# Changing a nanobody at the surface of a flavin reductase

A methionine on a target loop lies against two tyrosines of the starting nanobody, whose CDR3 also reaches a neighbouring helix and several strands. The target is a flavin reductase family protein from Hyphomicrobiales. Every structure here is a model, and every verdict on binding is a prediction drawn from it, with nothing measured.

Target: MTLAAQPALKSVASSDFKQAMRYLAGAVTIVTTGSGAERRGLTATAVCSLSADPPRVIACINRNGTTYEMISKSRKLGINILSAGHQSLAMRFAGMKDIGDVDRFDEGRWRTLTTGAPILDDALTAFDCTLNVAIDVGSHAIIVAEIVDIKNNSGGEPLLYMESAFKTIAPAEIRAAAAAMR

Starting nanobody: DVQLVESGGGLVQPGGSLRLSCAASGRTFSDYAMGWFRQAPGKEREFVVAITWDGGIDDAVSLEGRFTISRDNAKNTVYLQINSLRPEDTAVYYCASYPTRQLWDAGDDPVKLYWGQGTLVTVSS

Here is the predicted structure of the unmutated complex.
Amino acid sequence: MTLAAQPALKSVASSDFKQAMRYLAGAVTIVTTGSGAERRGLTATAVCSLSADPPRVIACINRNGTTYEMISKSRKLGINILSAGHQSLAMRFAGMKDIGDVDRFDEGRWRTLTTGAPILDDALTAFDCTLNVAIDVGSHAIIVAEIVDIKNNSGGEPLLYMESAFKTIAPAEIRAAAAAMR
Amino acid sequence: DVQLVESGGGLVQPGGSLRLSCAASGRTFSDYAMGWFRQAPGKEREFVVAITWDGGIDDAVSLEGRFTISRDNAKNTVYLQINSLRPEDTAVYYCASYPTRQLWDAGDDPVKLYWGQGTLVTVSS
Repeated sequence: MTLAAQPALKSVASSDFKQAMRYLAGAVTIVTTGSGAERRGLTATAVCSLSADPPRVIACINRNGTTYEMISKSRKLGINILSAGHQSLAMRFAGMKDIGDVDRFDEGRWRTLTTGAPILDDALTAFDCTLNVAIDVGSHAIIVAEIVDIKNNSGGEPLLYMESAFKTIAPAEIRAAAAAMR
Repeated sequence: DVQLVESGGGLVQPGGSLRLSCAASGRTFSDYAMGWFRQAPGKEREFVVAITWDGGIDDAVSLEGRFTISRDNAKNTVYLQINSLRPEDTAVYYCASYPTRQLWDAGDDPVKLYWGQGTLVTVSS
């Protein structure tokens, strides 16, 4: 059998994929869009840089949700990079605190910059973006976002996700001390 | 799928303490997290505290450390120790189970939480 005659390769089982993905550490973000009562947002780690010139980032988002629909409609989005102190907010936007008619945006201090997309005021950094292109690939879309404004905040450690758990660079006692200073 | 039974509620005086228990049935106890919520009369249900399978804790800042969550995996039980009870802590307390959420698979559907029936805590003056 030559290399060119090899049988078609099969994808791994979904369960094996999910187990392996536990070890891909990710920076936790909240992707936001819409305005006013039509604000939508979700917690995501599938965000990475695309290019500096033009300034673009990628977010991979499930097409079967209201956040994707609103990104497509409004053609704007915020990408809010979370700090270690934002675990509660990350859980909320991951749907872990949704009860009845709770508005996810009731937690956190939200503002706008240039596009009108919701921007988290105390994010580690936040990108205010226009939608460049959305590429539908099965159940998900690759969102190519062009950054038109940025809000940086000084200091802080990132919120990370790995092994199906939130992680920090700083030890838990440092995070607890920061919470106690409120 | 998951059945949760809370216990330990009751009538208590201000400054007192209570320990609530939540017994979970089945293998799903090792899912992502267990949490406590509460609903005071005339108010919406609110988050109190959660504990992940690896022991990470997320609590509501306004509770000032008076609420301590722990879990006993051998007994499939989560506990809520409530200290220095105040009249505003009067509520029905609900245990909840969170199935695993994969944050690299970003979507905005609510996680379907599994709820217990609740246990009433009354703090009387």

Numbering is sequential along each chain and follows no antibody scheme. Each mutant is built on, and compared with, the best design so far, called the template.

## Ile57Tyr + Asp105Val

In the binder's CDR2, Ile57 only grazes target Gln87, while Asp105 in CDR3 hydrogen-bonds to target His140. The predicted outcome for binding is a decline, and the template stays. The mutant cannot be placed reliably, so its contacts are unknown. Valine has no side-chain group to bond with histidine, which may contribute.

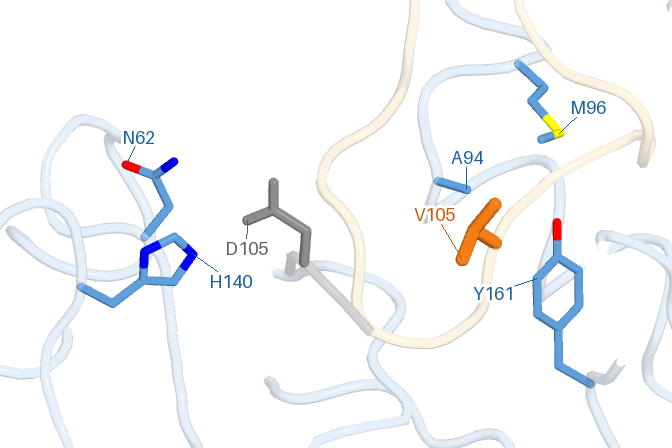
Asp105Val laid onto the template's pose near target Asn62 and His140, with the old side chain gray, the new one orange and target residues blue. Only one of the repeated predictions is pictured each time, with dashes for its possible hydrogen bonds; the text counts only contacts that most of the models share.

## Gly56Asn + Tyr98Trp + Arg101Leu

Gly56 in CDR2 has no stable partner. In CDR3, Tyr98 and Arg101 lie against target Met96 and Ala94 respectively, each bonding to its partner's backbone. Once these changes are made, the binder is expected to grip far more tightly, and this mutant becomes the template.

The pose shifts. Asn56 hydrogen-bonds to target Lys167 and the Glu163 backbone, and Trp98 stays against target Met96. Leu101 nestles among target Ala94, Met96 and Phe166, with a backbone bond to Tyr161. Binder Asp54 gains a salt bridge to target Arg22, while binder Asp58 loses one to Lys97. This greasy patch plausibly suits leucine better than arginine, though the changes share the credit.

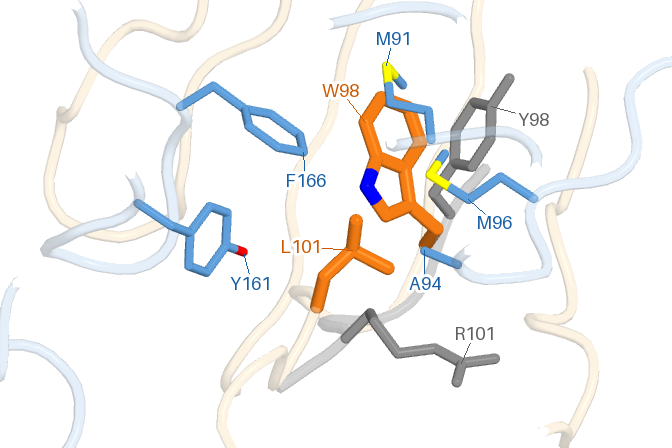
Arg101Leu and Tyr98Trp beside target Ala94, Met96, Tyr161 and Phe166.

## Asp58Arg + Asp59Trp + Leu113Asp

Asp58 in CDR2 now rests against target Ala165 and Phe166, bonding to Gln87 and the Phe166 backbone. Binder Asp59 brushes target Gln87, and Leu113 in CDR3 touches target Met96. The mutant is predicted to be strongly affinity-lowering and is set aside. No trustworthy pose emerges; added bulk in CDR2 or a charge beside the methionine could be responsible.

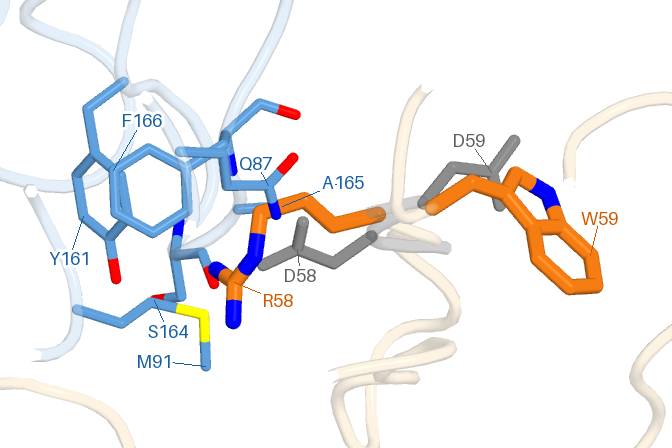
Asp58Arg and Asp59Trp laid onto the template's pose near target Gln87, Ala165 and Phe166.

## Asp54Met + Asp58Arg + Asp105Ile

The three binder aspartates bond to target Arg22, to Gln87 and Phe166, and to His140, respectively. This mutant is modelled as a far worse binder, so the template stands. Met54 and Ile105 still touch their partners but cannot pair with them, and Arg58 keeps the bond to target Gln87 while losing the one to Phe166. Trading polar bonds for simple contact is a likely cost.

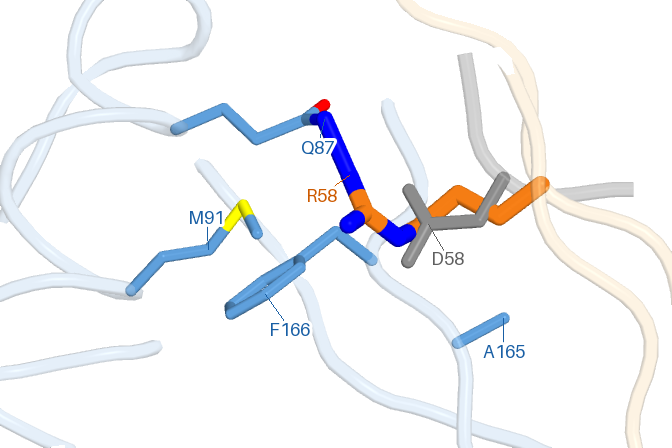
Asp58Arg beside target Gln87, Ala165 and Phe166.

## Asp58Ser + Ala106Ser

Binder Asp58 sits between target Gln87 and Phe166. Ala106 in CDR3 touches target Ala44 and bonds backbone to backbone with Asn62. The predicted outcome is an improvement, and both changes enter the template.

Ser58 keeps the bond to the target's Phe166 backbone. Ser106 keeps the link to target Asn62, meets Ile61 and adds a bond to the Cys60 backbone. Next door, binder Asp105 gains bonds to target Asn62 and His140. Small hydroxyl side chains seem well suited to reaching backbone in close quarters, although neither change is tested alone.

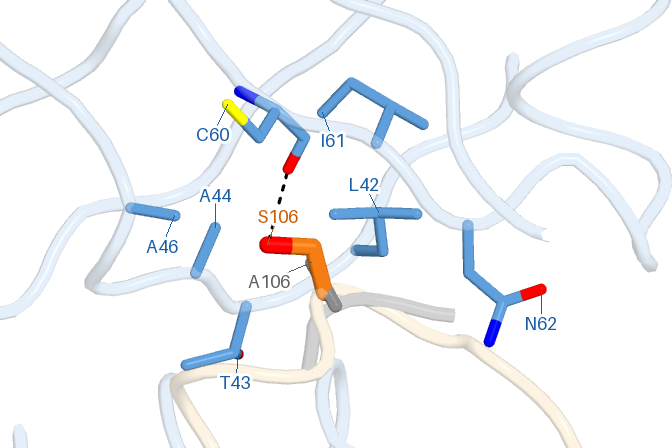
Ala106Ser among target Ala44, Cys60, Ile61 and Asn62.

## Ser58Met + Trp104Leu + Asp109His

Binder Ser58 bonds to target Phe166. In CDR3, Trp104 covers target helix residues Phe17, Lys18 and Met21, and Asp109 has only glancing contacts. With these changes the binder is expected to hold far more loosely, and none is kept.

In a shifted pose, Leu104 hardly reaches the helix and Met58 loses the backbone bond, though His109 bonds to target Asn62. Leucine is probably too small to replace the broad indole ring.

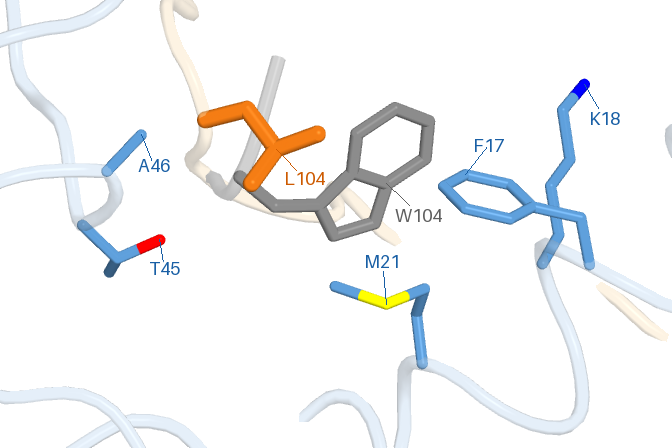
Trp104Leu beside target Phe17, Lys18 and Met21.

## Asp59Leu + Trp98Val

Binder Asp59 bonds through its backbone to target Gln87, and Trp98 leans on target Met96. The mutant is predicted to be affinity-lowering and is dropped. Both contacts survive, so they do not explain the decline, though valine offers the methionine less surface.

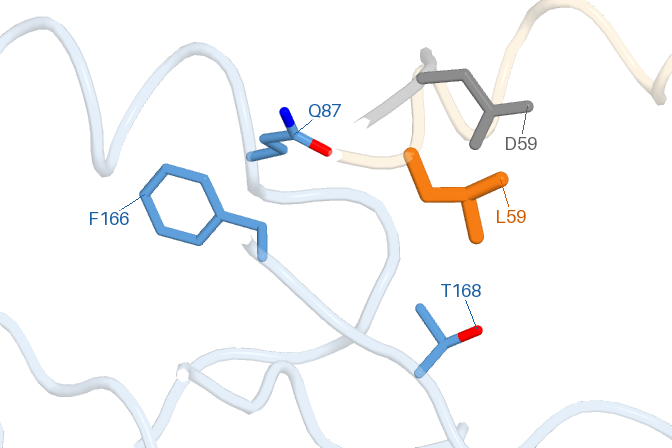
Asp59Leu near target Gln87, Phe166 and Thr168.

## Asn56Leu + Asp105Glu + Asp108Tyr

Binder Asn56 bonds to target Lys167, and Asp105 to target Asn62 and His140. Asp108 in CDR3 touches target Leu42 and bonds to both the side chain and backbone of Thr67. The model makes this a far worse binder than the template, which stays.

The pose moves. Leu56 loses the lysine, Glu105 retains only its backbone bond, and Tyr108 lies against target Asn62, Asn64 and Gly65 instead. Glutamate preserves the charge, so side-chain length may matter at 105.

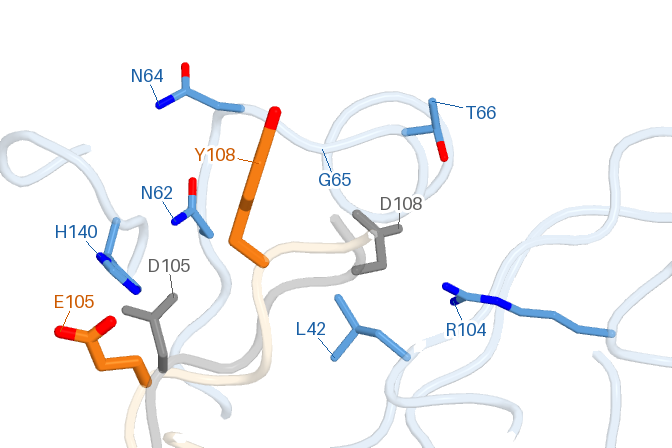
Asp108Tyr and Asp105Glu near target Leu42, Asn62, Gly65 and His140.

## Asp54Tyr + Asn56Glu + Ser106Tyr

Binder Asp54 pairs with target Arg22, Asn56 sits by target Glu163 and Lys167, and Ser106 tucks against target Cys60 to Asn62. The predicted outcome is a steep decline, leaving the template in place.

Tyr54 forfeits the salt bridge. Glu56 forms one with target Lys167 but brings its negative charge close to Glu163. Tyr106 loses serine's bonds and meets target Ala94 instead, suggesting that the original niche cannot hold a ring.

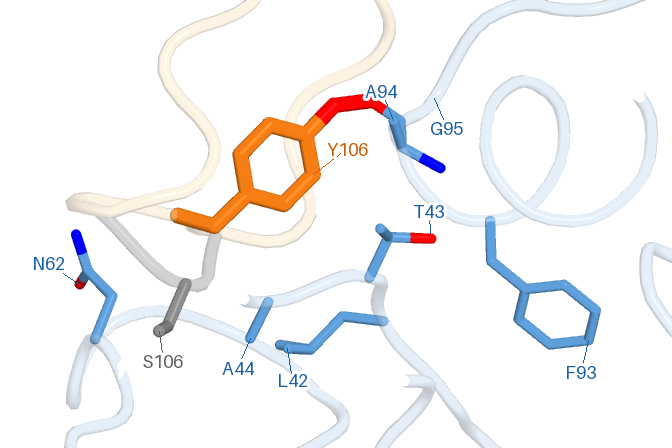
Ser106Tyr near target Ala44, Asn62 and Ala94.

## Asn56Arg + Ser58Asp + Leu101Arg

Binder Asn56 and Ser58 bond to target Lys167 and Phe166, while Leu101 occupies the patch around target Met96. Once these changes are made, the expected grip is far looser, and the mutant is discarded. Its placement is too uncertain to read. Two changes undo earlier ones, and Arg56 would probably put a positive charge beside the target's lysine.

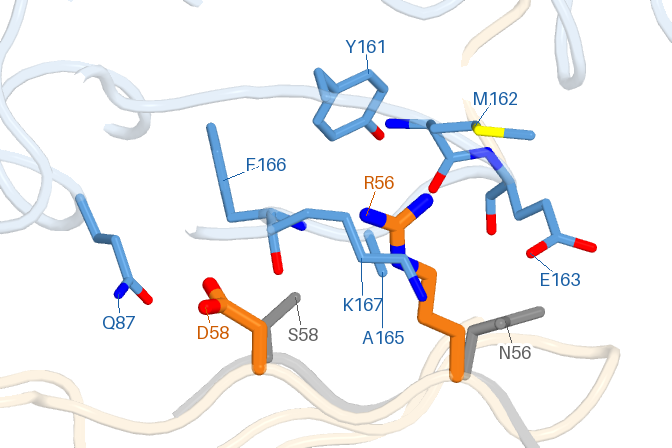
Asn56Arg and Ser58Asp laid onto the template's pose near target Glu163, Phe166 and Lys167.

## Ser58Pro + Asp105Gln + Asp109Arg

Binder Ser58 bonds to target Phe166, Asp105 links target Asn62 and His140, and Asp109 skims target Asn64. The mutant is predicted to be strongly affinity-lowering and is not kept. Pro58 leaves the phenylalanine, Gln105 holds the histidine only through its own backbone, and Arg109 finds no firm partner. The lost bonds at 58 and 105 are the likeliest cause.

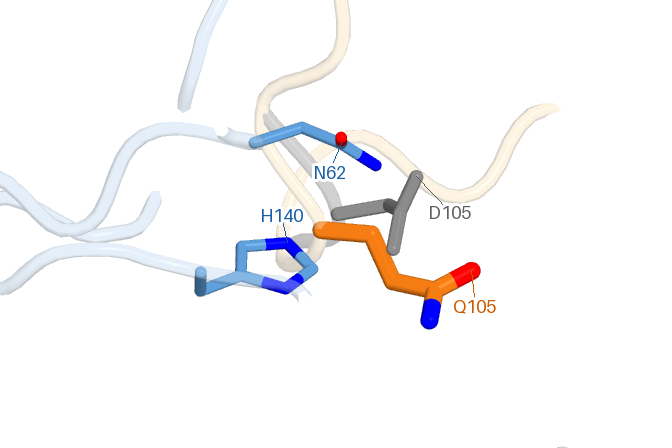
Asp105Gln beside target Asn62 and His140.

## Thr100Glu + Asp109Glu

Thr100 in CDR3 touches target Ser164, and binder Asp109 remains peripheral. This mutant is modelled as about as good a binder as the template, which is retained. Glu100 adds a salt bridge to target Arg22 and a bond to Ser164, while Glu109 engages little. The new bonds bring no clear gain, perhaps because they barely repay the loss of water around the charge.

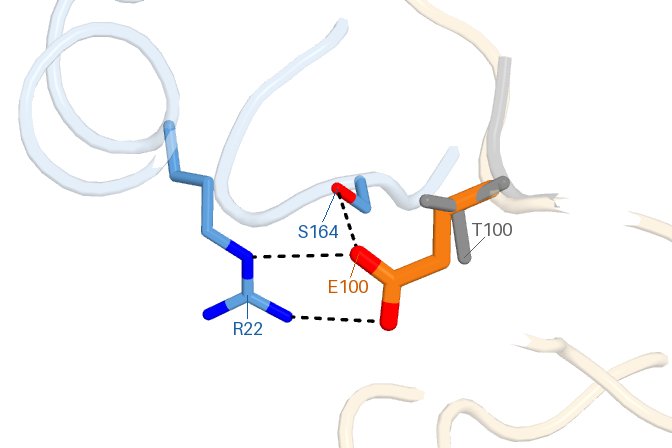
Thr100Glu beside target Arg22 and Ser164.

## Thr100Glu + Ser106Gly + Leu113Phe

Binder Thr100 touches target Ser164, Ser106 bonds to target Cys60 and Asn62, and Leu113 meets target Met96 and Asp98. The predicted outcome is essentially no change, so the template stays.

Glu100 again reaches target Arg22. Gly106 keeps only the backbone link to target Asn62, and Phe113 spans target Met91 and Met96. Gains and losses may cancel, but the serine hydroxyl at 106 appears dispensable in this combination.

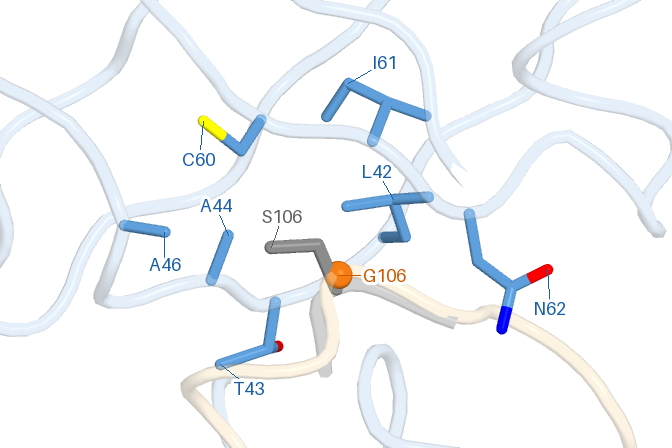
Ser106Gly near target Cys60, Ile61 and Asn62.

## Leu103His + Asp108Thr

Leu103 in CDR3 is enclosed by target Val28, Thr43, Thr45, Tyr161 and Phe166, and pairs its backbone with Thr45. Binder Asp108 holds target Thr67. With both changed, the binder is expected to grip far more loosely, and the template stands.

The pose shifts, with His103 moving toward target Met21 and bonding to Thr45 and the Leu24 backbone. Thr108 makes only faint contacts. New polar bonds apparently do not make up for an emptied hydrophobic pocket and the lost hold on Thr67.

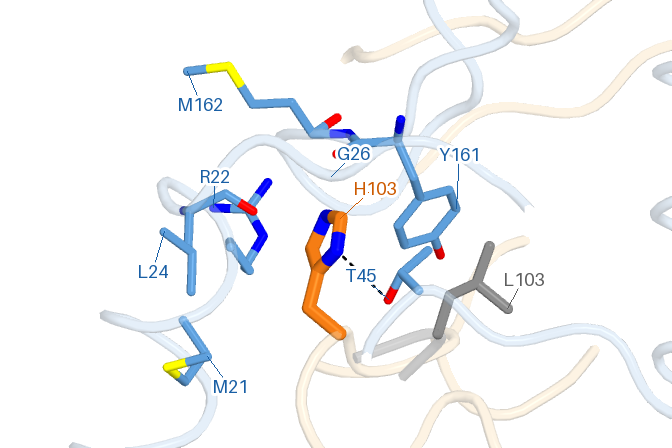
Leu103His near target Met21, Leu24 and Thr45, with the old binder laid onto the new pose.

## Thr52Arg + Leu103Asn + Pro110Ser

Thr52 in CDR2 touches target Ser164. In CDR3, Leu103 fills its pocket and Pro110 brushes target Gly95. The mutant is predicted to be strongly affinity-lowering and is set aside.

In an altered pose, Arg52 bonds to target Ser164 but approaches the like-charged Arg22, and Ser110 bonds to target Asp98 and Arg104. Asn103 trades the pocket contacts for a bond to the target's Leu24 backbone. It is close to leucine in size, so its polarity is a plausible liability.

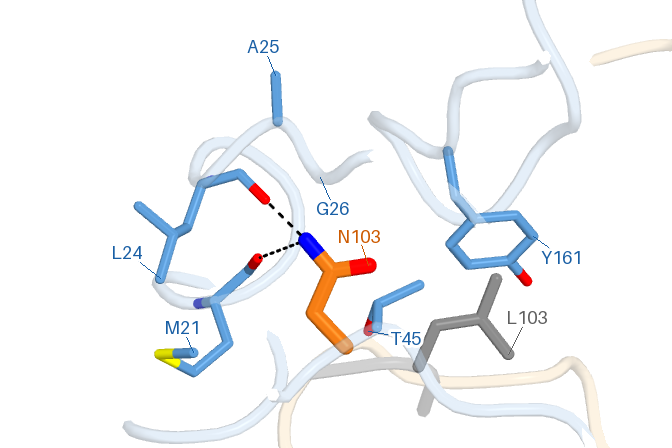
Leu103Asn near target Leu24, Thr45 and Tyr161, with the old binder laid onto the new pose.

## Asp54Ser + Leu103Tyr + Leu113His

Binder Asp54 pairs with target Arg22, Leu103 sits beside target Thr45 and Tyr161, and Leu113 lies against target Met96. The modelled result is a far worse binder, and the template stays.

Ser54 loses the salt bridge, while His113 bonds to the target's Met96 backbone. Tyr103 turns to target Phe17 and Met21, and binder Trp104 loses Phe17. The ring may fit the pocket poorly and crowd its neighbour.

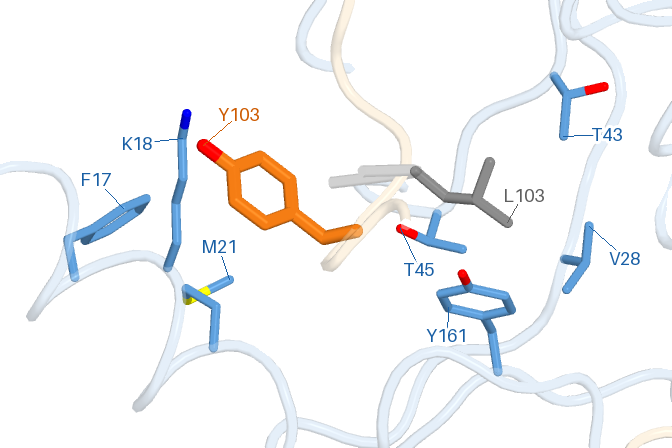
Leu103Tyr near target Phe17, Met21, Val28 and Tyr161.

## Val111Gly + Leu113Ile

Val111 in CDR3 rests against target Gly95 and Met96, pairing its backbone with Gly95. Binder Leu113 touches target Met96 and Asp98. The predicted outcome is a decline, and neither change is kept. Gly111 has no lasting contact, and Ile113 retains only the methionine. Glycine probably both removes packing and loosens the loop.

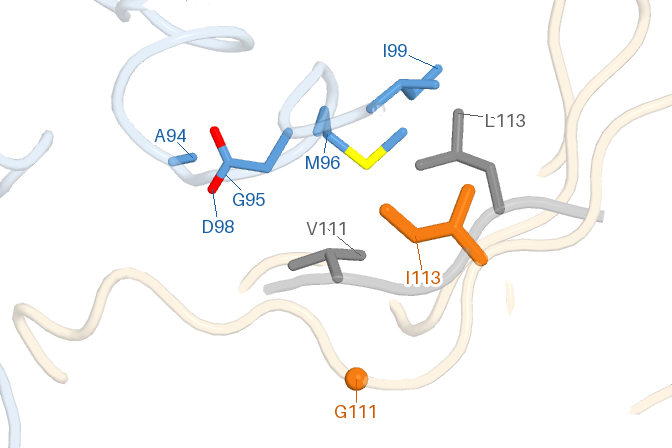
Leu113Ile and Val111Gly beside target Gly95, Met96 and Asp98.

## Asp105Tyr + Asp108Thr

Binder Asp105 bonds to target Asn62 and His140, and Asp108 to target Thr67. Once both are changed, the binder is expected to hold far more loosely, so the template stands. Tyr105 merely leans on the histidine, and Thr108 has no stable partner. Neither seems able to reproduce the bonding of a short carboxylate.

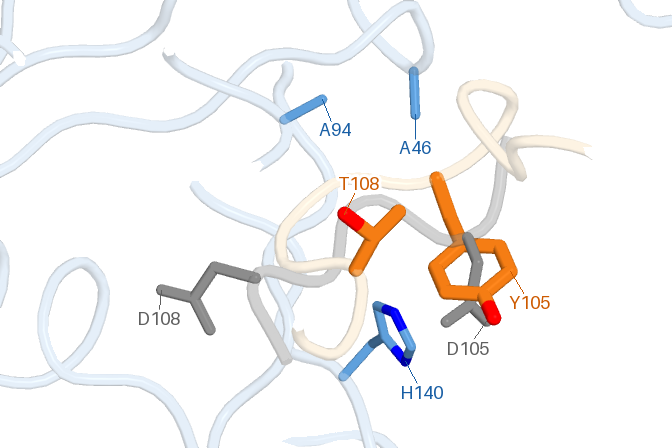
Asp108Thr and Asp105Tyr near target Ala46, Ala94 and His140, with the old binder laid onto the new pose.

## What this target wants from a binder

The best design carries Gly56Asn + Asp58Ser + Tyr98Trp + Arg101Leu + Ala106Ser. It is predicted to bind far better than the start, with a confidently modelled interface.

Final nanobody: DVQLVESGGGLVQPGGSLRLSCAASGRTFSDYAMGWFRQAPGKEREFVVAITWDGNISDAVSLEGRFTISRDNAKNTVYLQINSLRPEDTAVYYCASWPTLQLWDSGDDPVKLYWGQGTLVTVSS

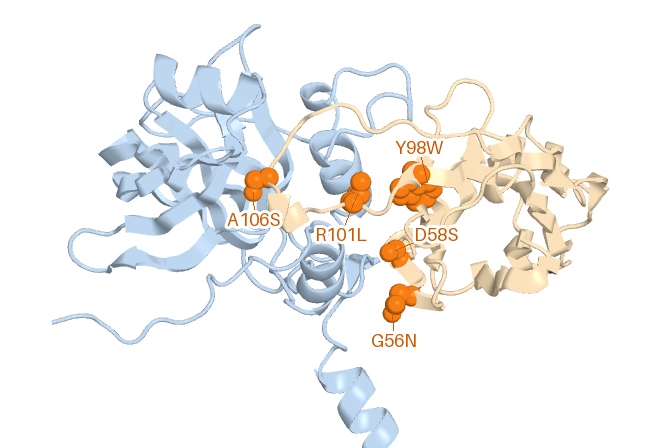
The whole final complex, with the target pale blue, the binder pale orange and side chains that differ from the start as orange spheres.

The predictions favor a hydrophobic core in CDR3, though every position is judged alongside other changes. Binder Leu103 fills the pocket by target Val28, Tyr161 and Phe166, and Trp104 covers the helix at target Phe17 and Met21. Binder Trp98, Leu101, Val111 and Leu113 surround target Met96.

Around that core, they favor short polar side chains. Binder aspartates at 54, 105 and 108 face target Arg22, His140 and Thr67 respectively. Neutral Asn56 sits between the target's oppositely charged Glu163 and Lys167, and small residues at binder 58 and 106 approach the target backbone. Glutamate appears tolerated at binder 100 and 109, and phenylalanine at 113, without a net gain.

The models disfavor mutants with polar or aromatic replacements for binder Leu103, smaller residues at 98, 104 or 111, bulk at 58 or 106, or substitutes for those three aspartates. An added hydrogen bond or salt bridge does not by itself predict tighter binding.